Mutating an antibody Fv against hemerythrin

The surface that this antibody Fv covered on hemerythrin, from an Acidimicrobiaceae bacterium, was mostly helical and rich in glutamate, with a hydrophobic patch of valine and leucine. All structures and binding outcomes here were computed, and none came from an assay.

Target: MDAIELLTGDHDEVRRLFDQFRSASDADNEDQERELQRQIFVELETHTRIEEDVFYPAVKELGVDGLTETVAEGIQEHHVVKVLMREIEDLSDHSVFKAKMTVLIENVEHHAEEEESDIFPQLREHMGQERLDELGDQLAAAK

Starting Fv: VH: EVQLQQSGAELVKPGASVKLSCTASGFTFTNYYMHWVKQRPEQGLEWIGRIKPKNGKTRYDPKFQGKATITADTSSNSAYLQVSSLTSEDTAVYYCAREGPSSRAFGYWGQGTSVTVSS VL: DIQMTQTTSSLSASLGDRVTISCRASQDVIGMLNWYQQKPDGTVKLLIYYADFLRSGVPSRFSGSGSGTDYSLTISNLEQEDVATYFCQQSLAYPLTFGGGTKLEIK

H: and L: mark the binder's heavy and light chains, and target residues have no prefix. Numbering is sequential along each chain. Each round mutated the working design, the best so far.

Round 1 combined H:K52N, H:R59S, L:F53L and L:A93Y. H:K52 and H:R59 had formed salt bridges with E113 and E106 respectively, L:F53 had rested on A72 and E73, and L:A93 had grazed V103. The set was predicted to reduce affinity. The binder shifted, and although L:Y93 hydrogen-bonded to E87 and K100 and other arginines reached E106, this apparently did not make up for the original bridges and lost H110 contacts.

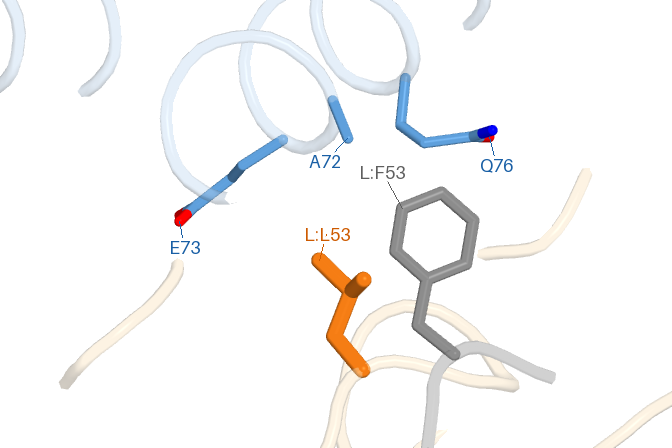
L:F53L beside A72, E73 and Q76, with the old side chain gray, the new one orange and target residues blue. Here and below, any dashes link polar atoms that lie close in one sampled model; the text follows the consensus of the predictions, so the two can differ.

Round 2 tried H:R59Y, H:E99H, H:P101Y and L:Y50N. H:R59 had paired with E106, H:E99 had hydrogen-bonded to H110, and H:P101 had brushed E73. L:Y50 had lain across E73, Q76 and E77, hydrogen-bonding to the last. These mutations made for a far worse predicted binder. No reliable pose emerged, so the cause stayed uncertain.

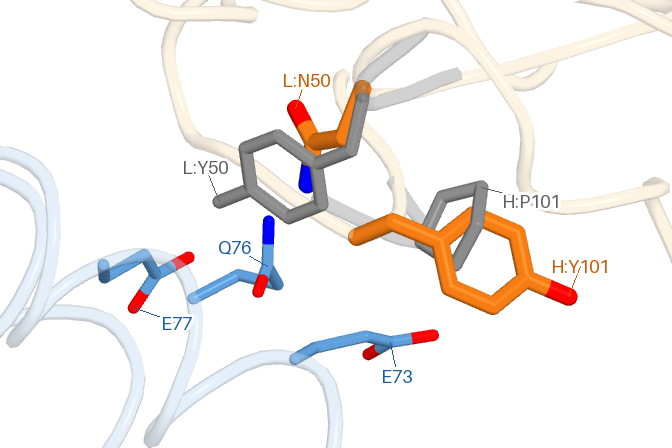
L:Y50N and H:P101Y, overlaid on the earlier pose, with E73, Q76 and E77.

Round 3 paired L:I30L with L:Y50K. The isoleucine had covered V80, V83 and L84, and the tyrosine E73, Q76 and E77. Computationally, the variant bound far less favorably than the working design. It could not be placed with confidence; perhaps lysine's charge was no substitute for aromatic packing.

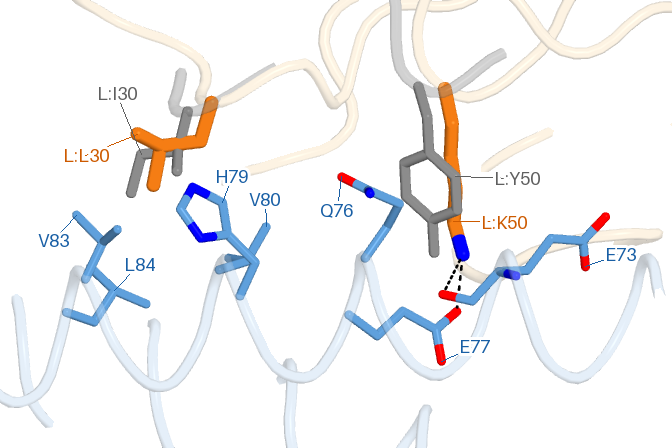
L:I30L and L:Y50K with E73, Q76, E77, V80, V83 and L84.

Round 4 introduced H:Y33T, H:E99Y, L:D28G and L:A93P. Both heavy-chain residues had contacted H110, and L:A93 had skimmed V103. H:E99 and L:D28 had sat near the like charges of E114 and E87. The changes badly hurt predicted binding. The pose was unresolved, but removing those acids was evidently not enough.

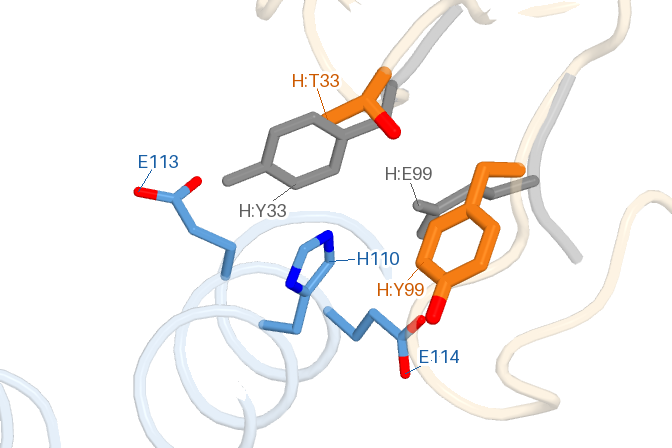
H:E99Y and H:Y33T, overlaid on the earlier pose, with H110, E113 and E114.

Round 5 altered CDR-H3 through H:E99G, H:P101F and H:R104H. The glutamate had bonded to H110, while the proline had only grazed E73 and the arginine E106, N107 and H110. The prediction was a large loss of affinity. Losing the H110 bond may have contributed, though there was no dependable structure to check.

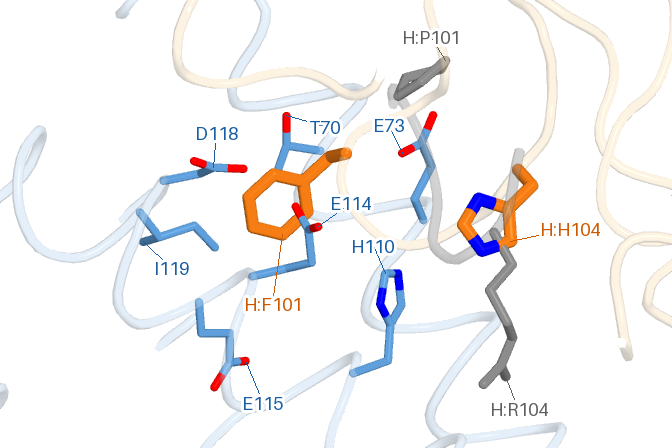
H:P101F and H:R104H with E73, H110, E114 and D118.

Round 6 tested H:R104I and L:S91G. The arginine had lightly touched E106, N107 and H110, and the serine had no lasting contact. The pair made for a much poorer modelled binder with no settled pose, which those sparse contacts did not explain.

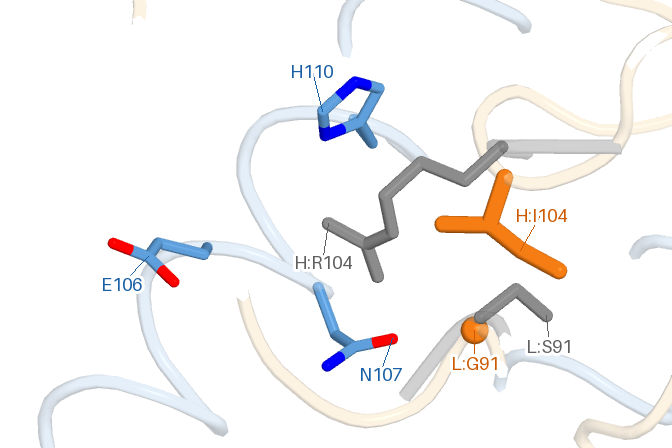
H:R104I and L:S91G, overlaid on the earlier pose, with E106, N107 and H110.

Round 7 brought H:S103R, L:M32K, L:D52S and L:F53M. H:S103 had leaned on H110, L:M32 on V80, and L:F53 on A72 and E73; L:D52 had no regular partner. Computed binding compared very unfavorably with the working design, still the starting Fv. The placement was uncertain, but putting a charge beside V80 may have been costly.

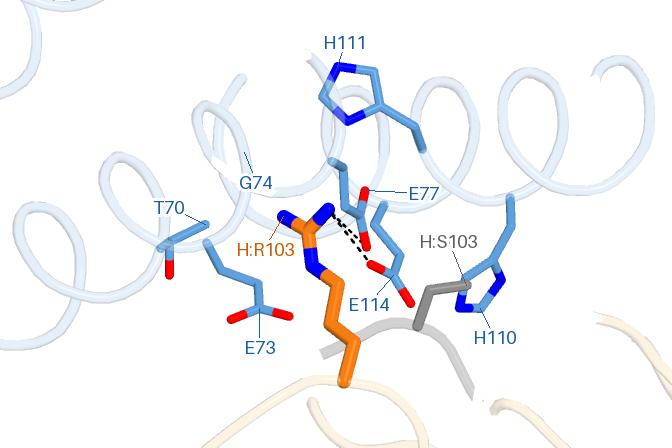
H:S103R with E73, E77, H110 and E114.

Round 8 combined H:P101F, H:S103R, H:A105R and H:F106R. The proline had brushed E73 and the serine had packed against H110, while the others had no stable target contact. The set helped predicted binding and became the working design. H:F101 now lay against E113, E114 and S117, H:R105 formed a salt bridge with E69, H:R103 grazed D118 and Q122, and H:R106 had no steady partner. Broader packing and positive charge probably suited this acidic face, although no single mutation could be credited.

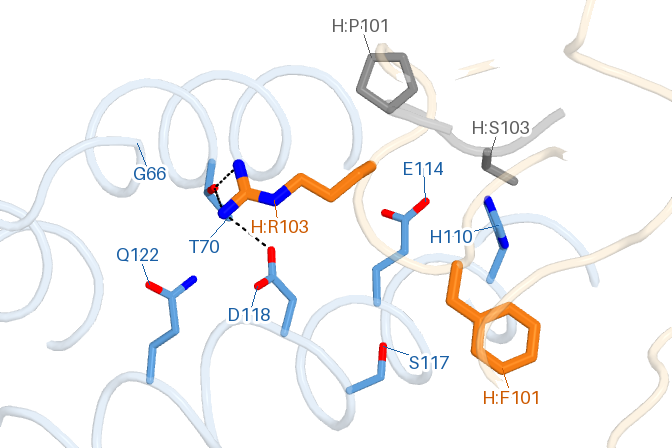
H:S103R and H:P101F with H110, E114, S117 and D118, the old binder overlaid on the new pose.

Round 9 tried H:Y33L, L:M32W and L:L92S. The old side chains had rested on H110, V80 and V103 respectively, and the L:L92 backbone had hydrogen-bonded to N107. Predicted affinity fell sharply. No trustworthy pose remained, possibly because the altered side-chain sizes spoiled the fit.

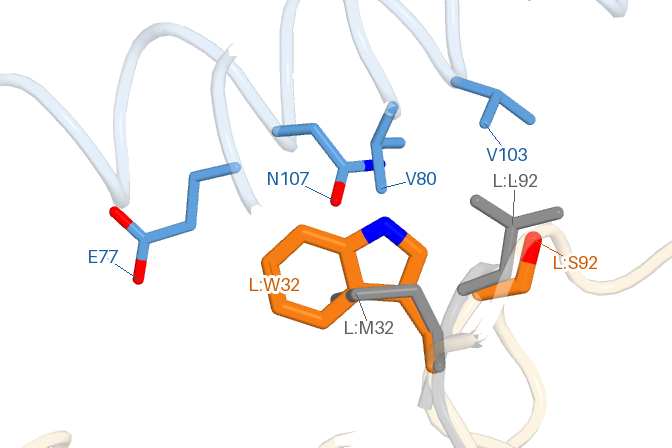
L:M32W and L:L92S, overlaid on the earlier pose, with V80, V103 and N107.

Round 10 paired L:G31A, at a position without steady contact, with L:Y50N, replacing the ring on E73, Q76 and E77. This made for a far worse predicted binder. L:N50 only grazed Q76, the binder shifted, and L:F53 came off A72 and E73. The tyrosine probably anchored CDR-L2, though an indirect effect of the alanine could not be excluded.

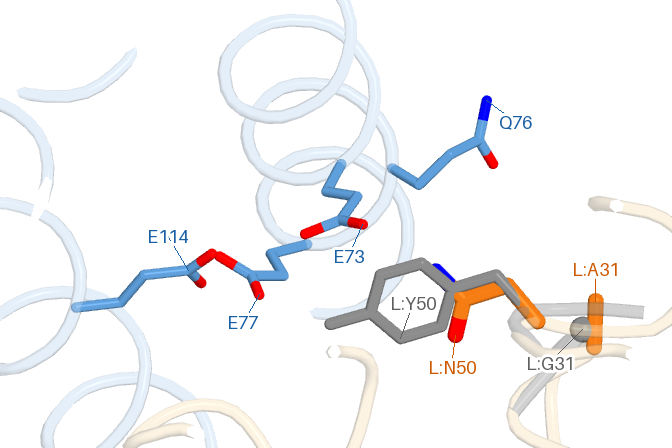
L:Y50N and L:G31A with E73, Q76 and E77.

Round 11 introduced H:R103Y, H:R105G, L:Y50L and L:L92F. H:R103 had skimmed D118 and Q122, H:R105 had paired with E69, L:Y50 had covered E73, Q76 and E77, and L:L92 had met V103 and N107. Computationally, the variant bound much less well than the working design. Its pose was unclear, but lost positive charge and the missing tyrosine were plausible causes.

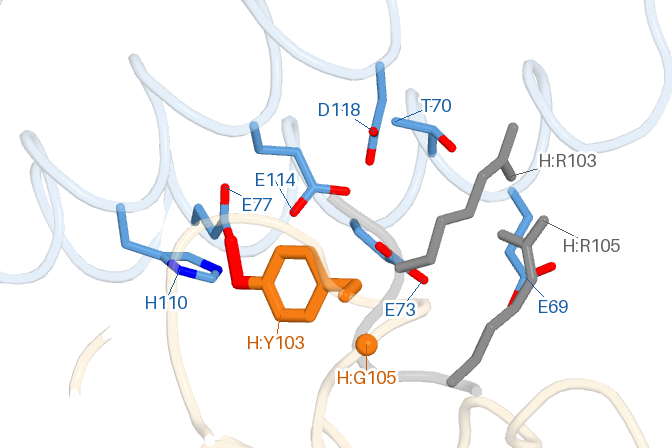
H:R103Y and H:R105G with E69, E73, E114 and D118.

Round 12 tested H:R59G, H:R105S and L:L92Y, replacing the arginines on E106 and E69 and the leucine on V103. Together they greatly hurt modelled binding. The binder had no well-defined position, perhaps for want of those salt bridges or through crowding at V103.

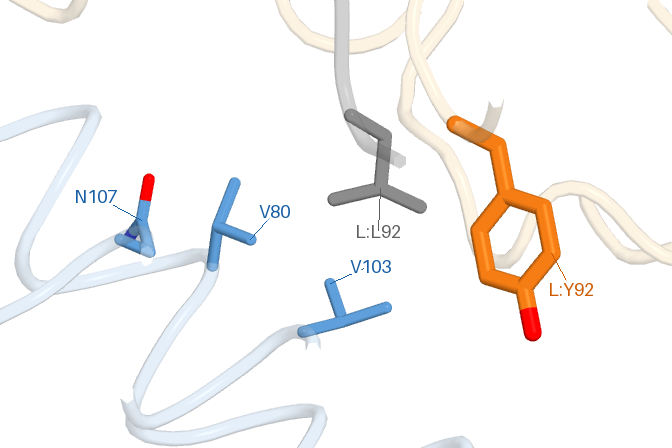
L:L92Y with V80, V103 and N107.

Round 13 brought H:R104P, L:D52S and L:S91G. H:R104 had by then formed a salt bridge with E114, while neither light-chain residue steadily touched the target. The set was predicted to enhance affinity and was carried forward. The new residues made no lasting contacts, but H:R103 settled against E114, and H:R105 hydrogen-bonded to T70 and packed against E73. Proline may have shaped the loop to present these arginines, which were absent in the similar round 6.

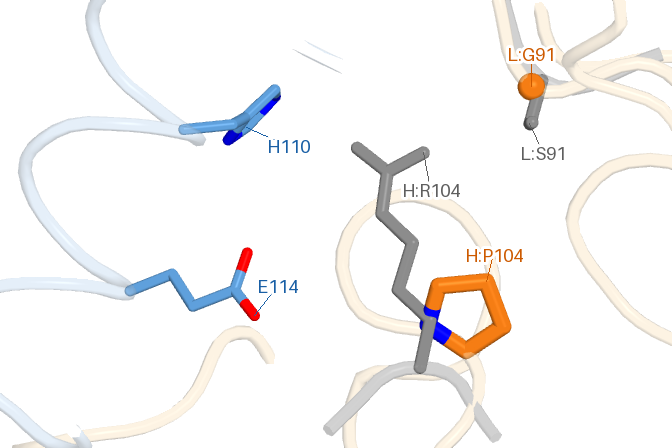
H:R104P and L:S91G with H110 and E114.

Round 14 paired H:G100L with H:S102G. The glycine had lacked a steady contact, and the serine had rested on H110. The pair made for a better predicted binder and was kept. H:L100 found no target partner and H:G102 only brushed H110, but H:F101 gained packing on E106 and N107, and H:R105 again bridged to E69. The benefit therefore looked indirect, through loop conformation.

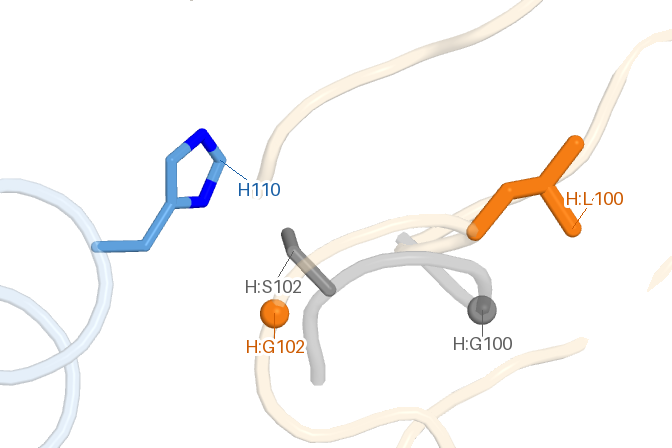
H:S102G and H:G100L with H110.

Round 15 combined H:Y33D, H:G102S, L:M32K and L:R55K. H:Y33 had packed against H110 and E113, hydrogen-bonding to the latter, and H:G102 had grazed H110. L:M32 had covered Q76 and V80, and L:R55 had no stable contact. Computed binding compared unfavorably with the working design. H:S102 packed against H110 and L:K32 bonded to N107, but H:D33 scarcely reached H110, and the bridge from H:R105 to E69 was lost. Trading a ring for an acid near E113 was a likely cost.

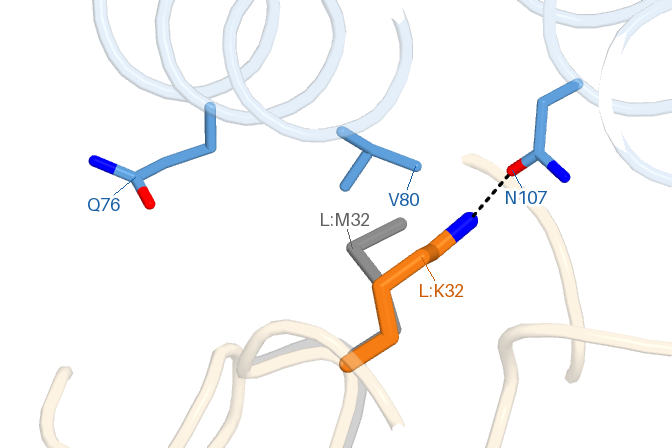
L:M32K with Q76, V80 and N107.

Round 16 tried H:Y33F, H:R59Q, H:G102E and L:Y94F. H:Y33 and L:Y94 had hydrogen-bonded to E113 and H110 respectively, H:R59 had paired with E106, and H:G102 had skimmed H110. The changes severely hurt predicted binding. Both phenylalanines kept some packing but lost the hydrogen bonds, H:Q59 hardly reached E106, and H:E102 pressed against E77, N107 and H110. Lost polar bonds and repulsion from E77 probably outweighed new salt bridges elsewhere.

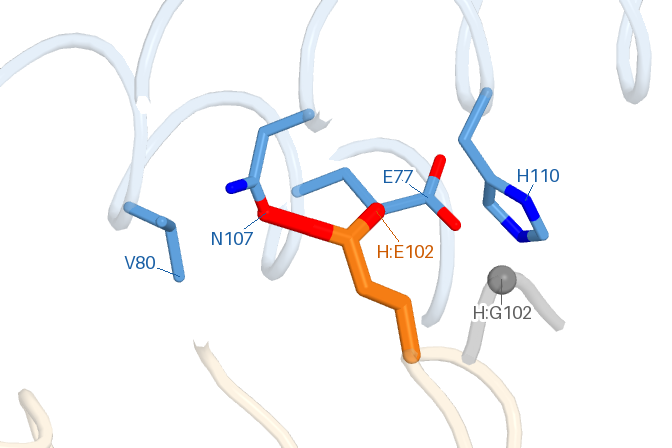
H:G102E with E77, V80, N107 and H110.

The best design overall came from round 14 and was predicted to bind far better than the start, with a confidently modelled interface. It carried H:G100L, H:P101F, H:S102G, H:S103R, H:R104P, H:A105R, H:F106R, L:D52S and L:S91G.

Final Fv: VH: EVQLQQSGAELVKPGASVKLSCTASGFTFTNYYMHWVKQRPEQGLEWIGRIKPKNGKTRYDPKFQGKATITADTSSNSAYLQVSSLTSEDTAVYYCARELFGRPRRGYWGQGTSVTVSS VL: DIQMTQTTSSLSASLGDRVTISCRASQDVIGMLNWYQQKPDGTVKLLIYYASFLRSGVPSRFSGSGSGTDYSLTISNLEQEDVATYFCQQGLAYPLTFGGGTKLEIK

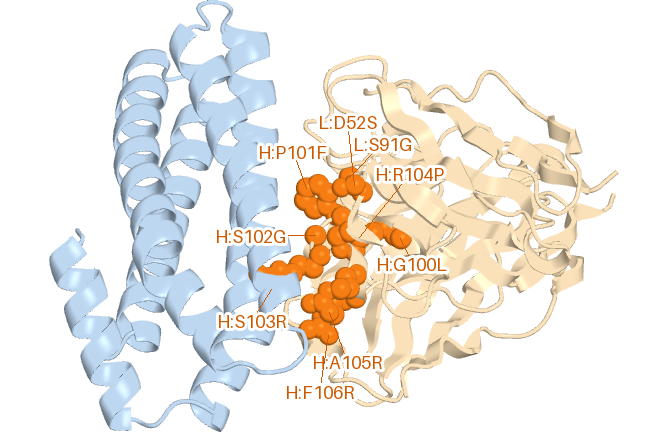
The final complex, with the target pale blue, the binder pale orange and the mutated side chains as orange spheres.

Against this target, the predictions favored well-placed arginines facing the acids: H:R103 at E77 and D118, H:R105 at E69 and E73, H:R106 at D118, and H:R59 at E106. They favored an aromatic H:F101 over E106, N107 and H110, probably positioned by H:L100, H:G102 and H:P104. Tyrosines able both to pack and to hydrogen-bond suited H:Y33, L:Y49, L:Y94 and especially L:Y50, while nonpolar L:I30, L:M32 and L:L92 covered V80, V83, L84 and V103.

The predictions disfavored sets that replaced L:Y50, H:Y33 or L:L92, removed H:R59 or H:R105, put lysine against V80, or added acids near target glutamates. Because the mutations always came in groups, these preferences were firmer for combinations than for any single residue.